# Side-chain replacements in a minibinder against an archaeal DUF5615 protein

The target is a DUF5615 domain-containing protein from Archaea.

Target sequence: MLDLKFLLDENIPKSVKNFLEHRGFSAEYVPKGIKDREVVSLAKEKRAILLTRDSDFANSVLYPPHEFFGIVVFCIHPPKPDKIVKALSLLLEEVKDIGGKLFVVEEEGFVVFESTDKK

Starting minibinder sequence: MRKLRVIIDDGVVRVIGKFNASSAKIIVKVLPKLPVDLEFEVPVDDDDTPEEIERKLKKAIEEALKKQQ

Modelled complex:
């Protein structure tokens, strides 16, 4: 489990970072105030799973999942930290392979989105 | 026109293909006790809005789940 790196968008609660580190994962926030293009570049550079609340990242035409190491978009309203941690915990329990996939996560469940294998 | 492939197995809904899911309204509560895995295709148009693609996906998933009952 030391292979998983998480990159947290600025508005992800700190309890998510704490949860991931307690489980032995690497978890770091993006630099404050960077743009979506820079977030994407950083996730690729660090080979990290991107955690975000910005649904713009759920556009698989703009952000093809196969080019990334995992994209998790939380659509939990209100964004209570305990709900987000619980949803992430269930996702990690249910899914063995996160890389190359997009996960759209609400309080009651999630859907996995995948690119076609190539092209 | 293109096709999105939908797989429902082990209690998880997977959608394979290119589309914009930013509306985040296609999440369907997945029944963990389906007796049979499902796989089917949903045709979508290049001109479809994200909302229309979501509606087509949700309708197709719900119809497939109904046939299991």
């Amino acid at each position: 489990m030391l292979d998983l790196k998480f990159l947290l968008d600025e508005n992800i609660p700190k309890s998510v970072k704490n949860f991931l580190e307690h489980r032995g994962f690497s978890a770091e926030y993006v630099p404050k105030g960077i743009k979506d293009r820079e977030v994407v570049s950083l996730a690729k550079e660090k080979r990290a799973i991107l955690l975000t609340r910005d649904s713009d990242f759920a556009n698989s035409v703009l952000y093809p999942p196969h080019e990334f190491f995992g994209i998790v978009v939380f659509c939990i309203h209100p964004p209570k930290p305990d709900k987000i941690v619980k949803a992430l915990s269930l996702l990690l329990e249910e899914v063995k392979d996160i890389g190359g996939k997009l996960f759209v996560v609400e309080e009651e469940g999630f859907v996995v989105f995948e690119s076609t294998d190539k092209k | 026109m293109r096709k999105l492939r939908v797989i429902i197995d082990d209690g998880v809904v997977r959608v394979i293909g290119k589309f914009n899911a930013s509306s985040a309204k296609i999440i369907v509560k997945v029944l963990p006790k389906l007796p049979v895995d499902l796989e089917f295709e949903v045709p979508v148009d290049d001109d479809d809005t994200p909302e229309e693609i979501e509606r087509k996906l949700k309708k197709a998933i719900e119809e497939a789940l109904k046939k299991q009952q």

All structures and binding effects here are computed predictions, not measurements.

## Round 1: Arg14→Ala/Asn20→Gln

Introduced into the starting binder, Arg14→Ala/Asn20→Gln produces a predicted loss in binding. Beforehand, Arg14 on the binder's second strand lies against target Val112 and forms a salt bridge with target Glu114, while the binder's loop residue Asn20 touches target Asn59.

The variant cannot be placed reliably on the target. Alanine cannot make the salt bridge, but the cost of that is inseparable from the loop change. The starting binder remains the reference, meaning the best design so far, on which each new variant is built.

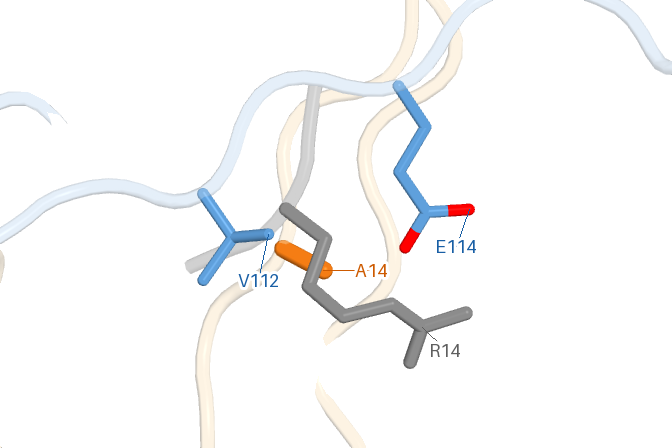
Arg14→Ala is overlaid on the earlier pose, with the old side chain gray, the new one orange, and target Val112 and Glu114 blue. The close-ups each come from a single predicted structure, whose polar contacts are dashed; the discussion ignores those that don't recur across predictions.

## Round 2: Gly17→Leu

Predicted affinity following Gly17→Leu decreases sharply. Binder Gly17 sits in the loop just past the second strand and shares a backbone hydrogen bond with target Glu114. With leucine, no dependable binding arrangement emerges. Glycine fits tight spaces and adopts backbone angles that other residues resist, and either property may be needed here.

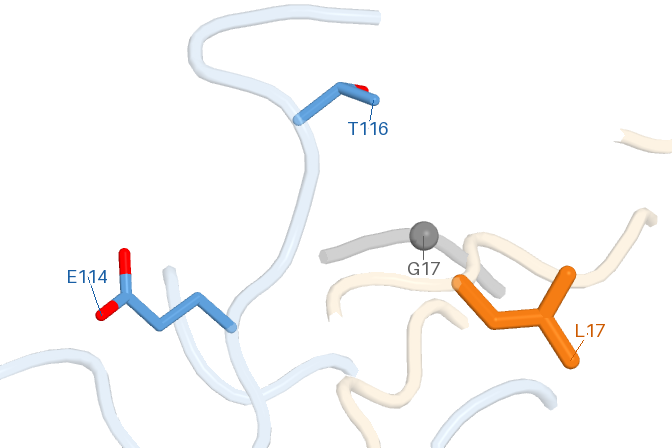
Gly17→Leu is overlaid on the earlier pose beside target Glu114 and Thr116.

## Round 3: Val28→Ser

The Val28→Ser variant gains a great deal of predicted affinity. Val28, in the binder's first helix, only grazes target Val111. With serine the binder shifts, and this position settles against both Val104 and Val111 of the target.

Binder Phe19 picks up target Ala58 and Pro65, and binder Ala24 reaches target Phe113. In exchange, binder Val12, Arg14 and Ile16 give up packing against target Phe110, Val112 and Glu114, respectively. The smaller side chain probably lets the helix seat more closely. This variant becomes the reference.

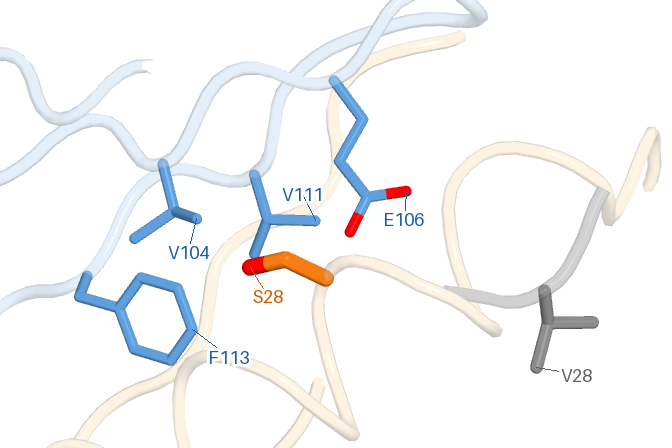
Val28→Ser is shown with the old binder overlaid on the new pose, near target Val104, Glu106, Val111 and Phe113.

## Round 4: Asp10→Gly

The Asp10→Gly replacement leaves predicted affinity about where it was. Neither residue makes a lasting contact with the target from this binder loop, which likely explains why removing the charge matters so little. Asp10 stays.

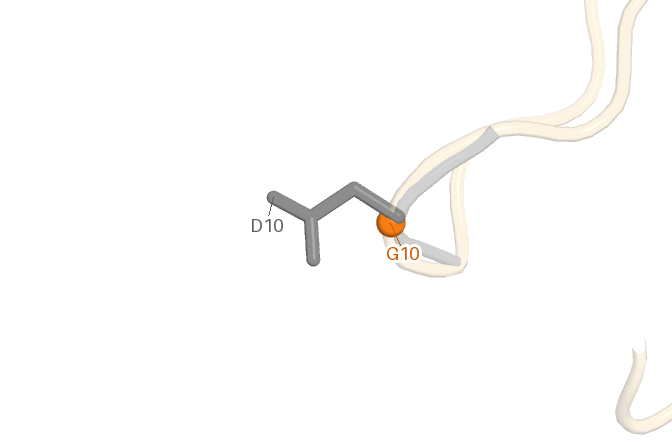
Asp10→Gly is shown with no target residue close enough to draw.

## Round 5: Val15→Trp

Introduced into the reference, Val15→Trp produces a large loss in predicted binding. Binder Val15 pairs with a target strand through backbone hydrogen bonds to Val112 and Glu114, and rests against target Phe113.

Tryptophan keeps these interactions. Elsewhere some packing is added, and binder Lys33 leaves target Glu108, none of which clearly explains so large a drop. The bulky indole may fit poorly in a space suited to valine, which is retained.

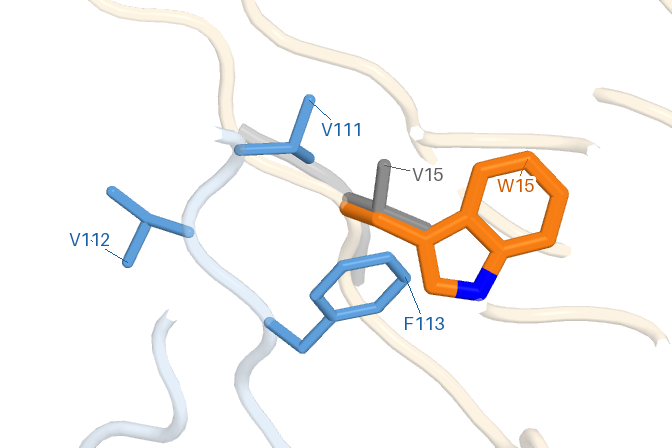
Val15→Trp is shown beside target Val111, Val112 and Phe113.

## Round 6: Lys29→Arg

Following Lys29→Arg, computed affinity is maintained. In the starting binder, Lys29 forms a salt bridge with target Glu108, but in the current reference this helix residue merely brushes target Glu106. Arginine does the same with the same charge. Binder Lys33 loses its contact with target Glu108 at no evident cost, and the reference is unchanged.

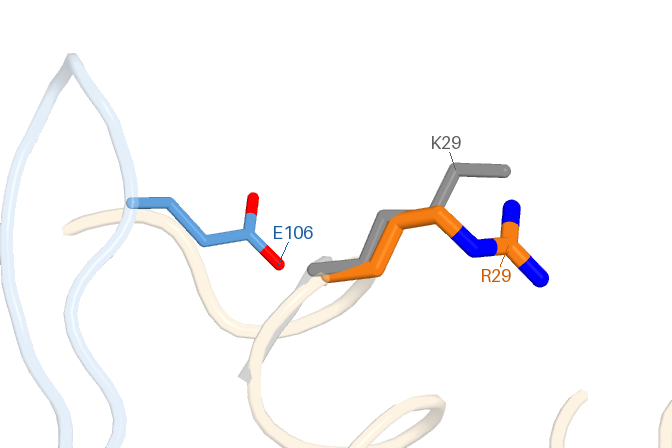
Lys29→Arg is shown near target Glu106.

## Round 7: Val15→Met/Ile27→Phe

The Val15→Met/Ile27→Phe variant loses substantial affinity in the prediction. Binder Met15 preserves the strand's hydrogen bonds and touches target Val111 as well as Phe113. On the binder helix, Phe27 meets target Phe113 just as isoleucine does, while Lys33 again leaves target Glu108.

Two enlarged side chains beside the same target ring may crowd it, though neither can be blamed alone. Both are dropped.

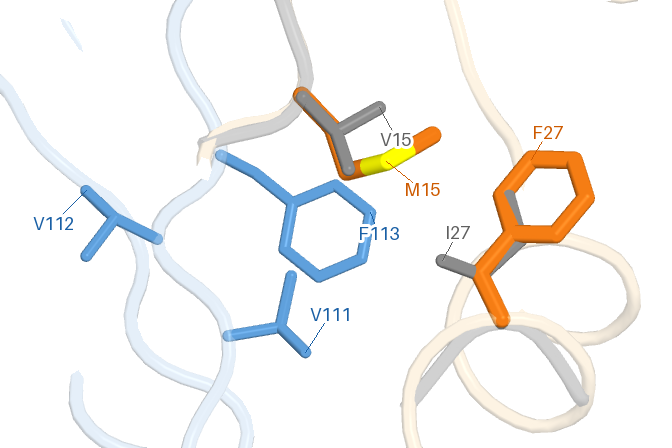
Val15→Met/Ile27→Phe is shown with target Val111, Val112 and Phe113.

## Round 8: Lys25→Gln/Lys33→Trp

The Lys25→Gln/Lys33→Trp pair compromises predicted affinity. Both positions lie in the binder's first helix. Gln25 keeps lysine's contact with target Ser55 and adds a hydrogen bond to it, and Trp33 still lies against target Glu108. Binder Ile16 regains target Glu114, while binder Pro32 loses target Gly109.

Removing two positive charges near a surface bearing acidic residues could outweigh the new hydrogen bond, but the contacts do not settle this. The lysines stay.

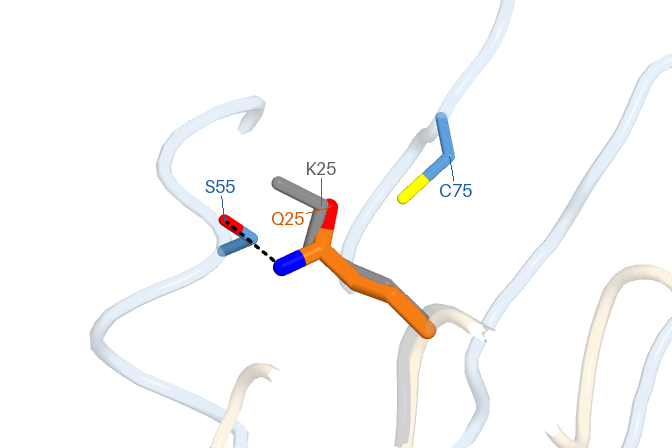
Lys25→Gln is shown beside target Ser55 and Cys75.

## Round 9: Val15→Glu/Leu31→Ile

Placed in the reference, Val15→Glu/Leu31→Ile produces a steep loss in predicted binding. No trustworthy pose is found for the variant. In the reference, binder Val15 lies against target Phe113, and Leu31 on the binder helix just skims target Val111.

Burying a carboxylate beside an aromatic ring is generally costly, and isoleucine suits helices less well than leucine. Either could contribute, and neither is kept.

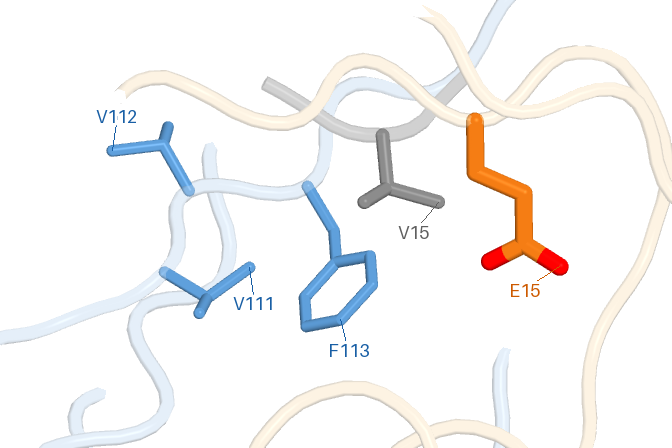
Val15→Glu is shown with target Val111, Val112 and Phe113.

## Round 10: Lys25→Tyr/Lys33→Asn

Modelled affinity following Lys25→Tyr/Lys33→Asn decreases. Binder position 25 trades its contact with target Ser55 for one with target Cys75, and the binder's shorter Asn33 hardly reaches target Glu108. As in round 8, both lysines go together, so the result fits a role for positive charge without showing which position matters. The reference stands.

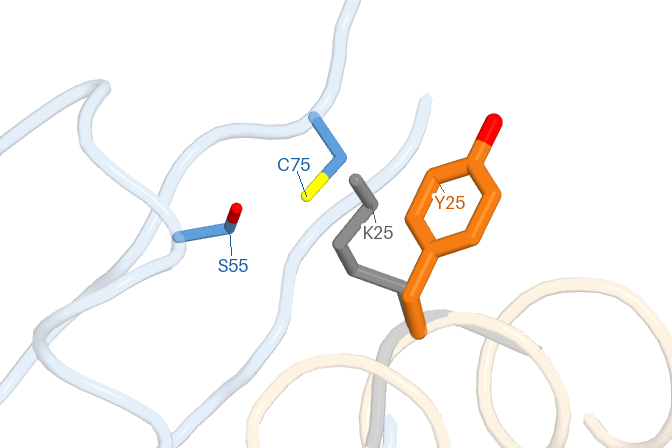
Lys25→Tyr is shown near target Ser55 and Cys75.

## Round 11: Lys29→Met/Leu31→Trp

The Lys29→Met/Leu31→Trp variant is predicted to lose much of its affinity. Binder Met29 stays at the fringe of target Glu106, as lysine does, while Trp31 loses even leucine's light touch on target Val111.

Neighboring binder Pro32 comes away from target Gly109 and Val111, although the binder strand recovers some packing. This suggests that this end of the helix no longer seats well. Neither replacement is carried forward.

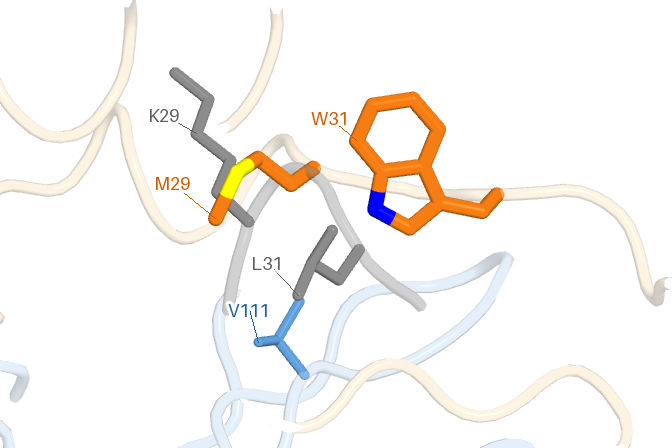
Lys29→Met/Leu31→Trp is shown near target Val111, with the old binder overlaid on the new pose.

## Round 12: Ile16→Ser/Ile27→Trp

The Ile16→Ser/Ile27→Trp combination severely compromises predicted affinity. In the reference, binder Ile16 lightly touches target Glu114, Ser115 and Thr116, and binder Ile27 leans on target Phe113.

The variant's placement is too uncertain to read contacts from. Serine may weaken the binder strand, and tryptophan may be too large beside target Phe113. Both isoleucines stay.

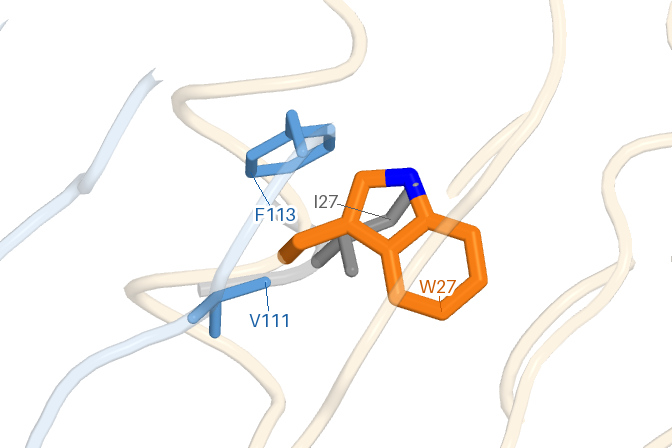
Ile27→Trp is shown beside target Val111 and Phe113.

## Round 13: Ala21→Pro/Ser28→Ala

Introduced into the reference, Ala21→Pro/Ser28→Ala produces no net change in predicted binding. At the start of the binder helix, proline lacks an amide hydrogen and gives up alanine's backbone hydrogen bond with target Ala58. Instead it nestles among target Ser55, Asp56, Ala58 and Asn59.

Binder Ala28 keeps serine's contacts with target Val104 and Val111. Small size therefore seems more important there than the hydroxyl, although the two replacements could be offsetting each other. The variant is not adopted.

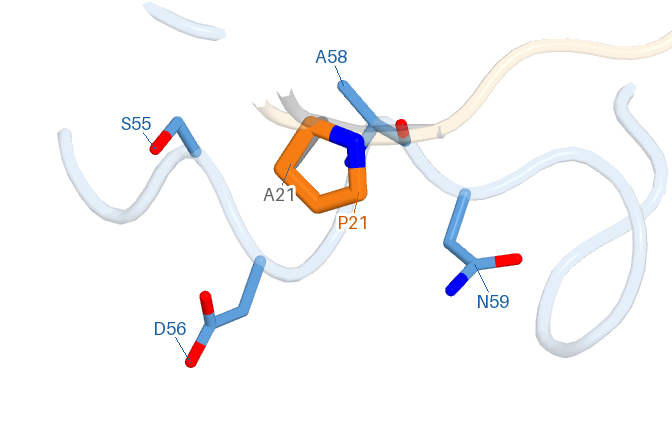
Ala21→Pro is shown with target Ser55, Asp56, Ala58 and Asn59.

## Round 14: Val15→Ser

Following Val15→Ser, predicted affinity decreases. Binder Ser15 retains the backbone bonds to target Val112 and Glu114 and still touches target Phe113. Binder Ser28 loses target Val111, while binder Phe19 gains target Asn59.

Serine offers less nonpolar surface and favors strands less than valine. Together with the tryptophan, methionine and glutamate variants, this points to a preference for a compact hydrophobic residue, and Val15 remains.

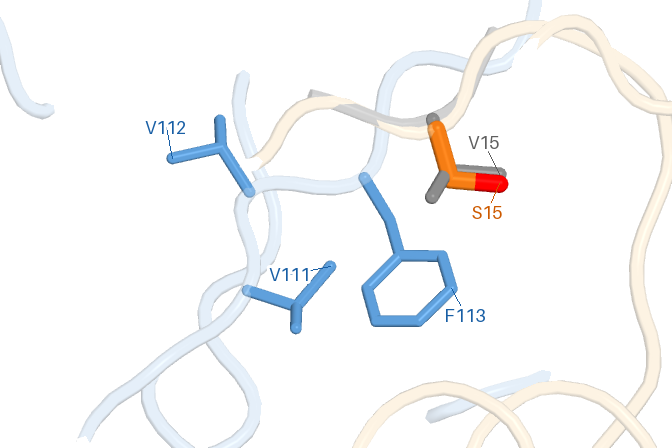
Val15→Ser is shown beside target Val111, Val112 and Phe113.

## Round 15: Ala21→Pro/Pro32→Leu

The Ala21→Pro/Pro32→Leu variant gains predicted affinity. Binder Pro21 again exchanges a backbone hydrogen bond for packing against target Ser55, Asp56, Ala58 and Asn59. Farther along the helix, Leu32 keeps proline's contacts with target Gly109 and Val111 and extends to Glu106 and Phe110. Binder Phe19 adds target Asn59, binder Lys25 adds target Cys75, and binder Lys33 leaves target Glu108.

Proline is usually comfortable at a helix's start and disruptive later on, so the pair plausibly improves both helix geometry and coverage of the target. Neither replacement is tested alone, and both enter the reference.

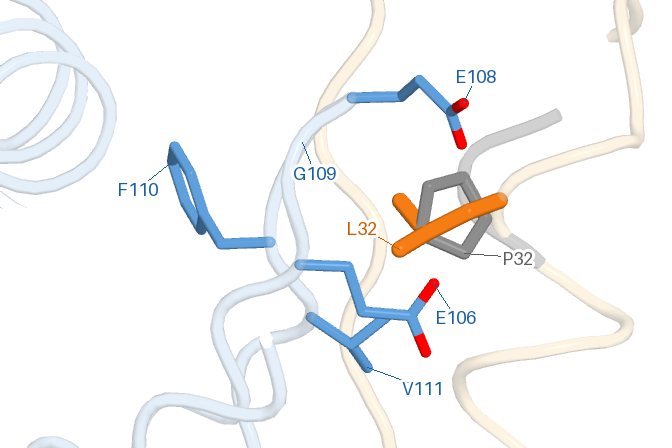
Pro32→Leu is shown with target Glu106, Glu108, Gly109, Phe110 and Val111.

## Round 16: Val13→Ile/Ser23→Ile

The Val13→Ile/Ser23→Ile pair boosts predicted affinity. On the binder strand, Ile13 keeps valine's packing against target Val111 and its backbone bond with target Val112. Position 23 on the binder helix has no persistent target contact before or after. Binder Lys25 and Ile27 lose target Cys75 and Phe113, respectively.

These contacts do not explain the gain. Fuller packing at position 13 or a steadier helix is possible, and both replacements are kept.

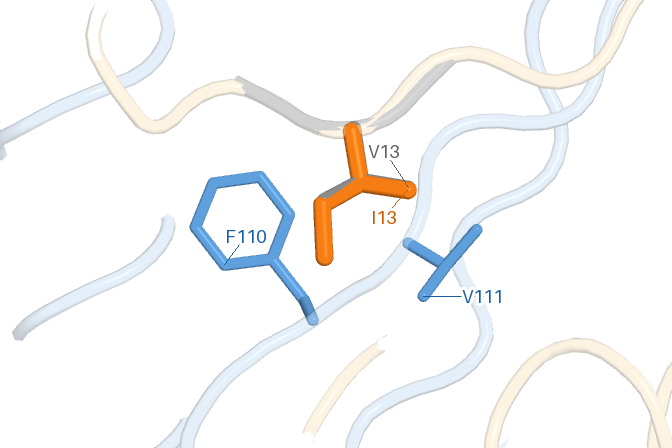
Val13→Ile is shown beside target Phe110 and Val111.

## The final design and what the target favors

The best design carries Val13→Ile/Ala21→Pro/Ser23→Ile/Val28→Ser/Pro32→Leu. It is predicted to bind far better than the starting binder, with a confidently modelled interface.

Final sequence: MRKLRVIIDDGVIRVIGKFNPSIAKIISKVLLKLPVDLEFEVPVDDDDTPEEIERKLKKAIEEALKKQQ

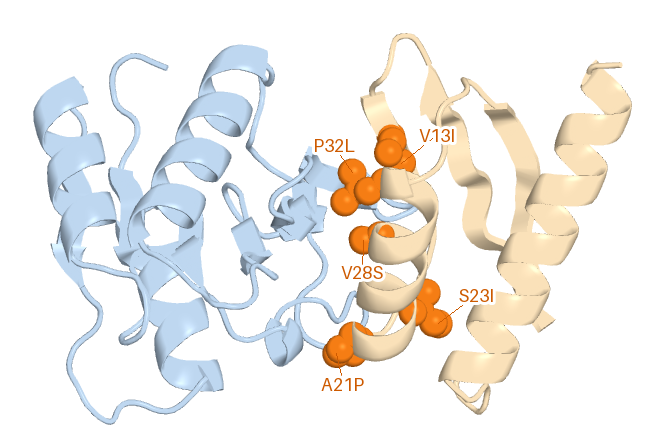
The final complex is shown with the target pale blue, the binder pale orange, and side chains that differ from the start as orange spheres.

The predictions favor a binder strand paired with target Val112 and Glu114 through the backbones of binder Ile13, Val15 and the following loop's Gly17. Positions 13 and 15 suit branched hydrophobic side chains, with valine the best tried at 15, and glycine is much preferred to leucine at 17. Binder Arg14 adds a salt bridge to target Glu114. Binder Phe19 hydrogen-bonds through its backbone to target Ser60 and packs broadly against that loop and target Pro65, Leu102 and Phe113.

Along the binder helix, the clearest preference is for a small residue at 28, facing target Val104 and Val111, while the small Ala24 lies against target Phe113. Proline at 21 together with leucine at 32 is favored, as is keeping the lysine pair at 25 and 33. The predictions argue against bulky or polar residues at 15 and against valine at 28. Large aromatics at 27 or 31 also look unfavorable, though that evidence comes only from paired replacements.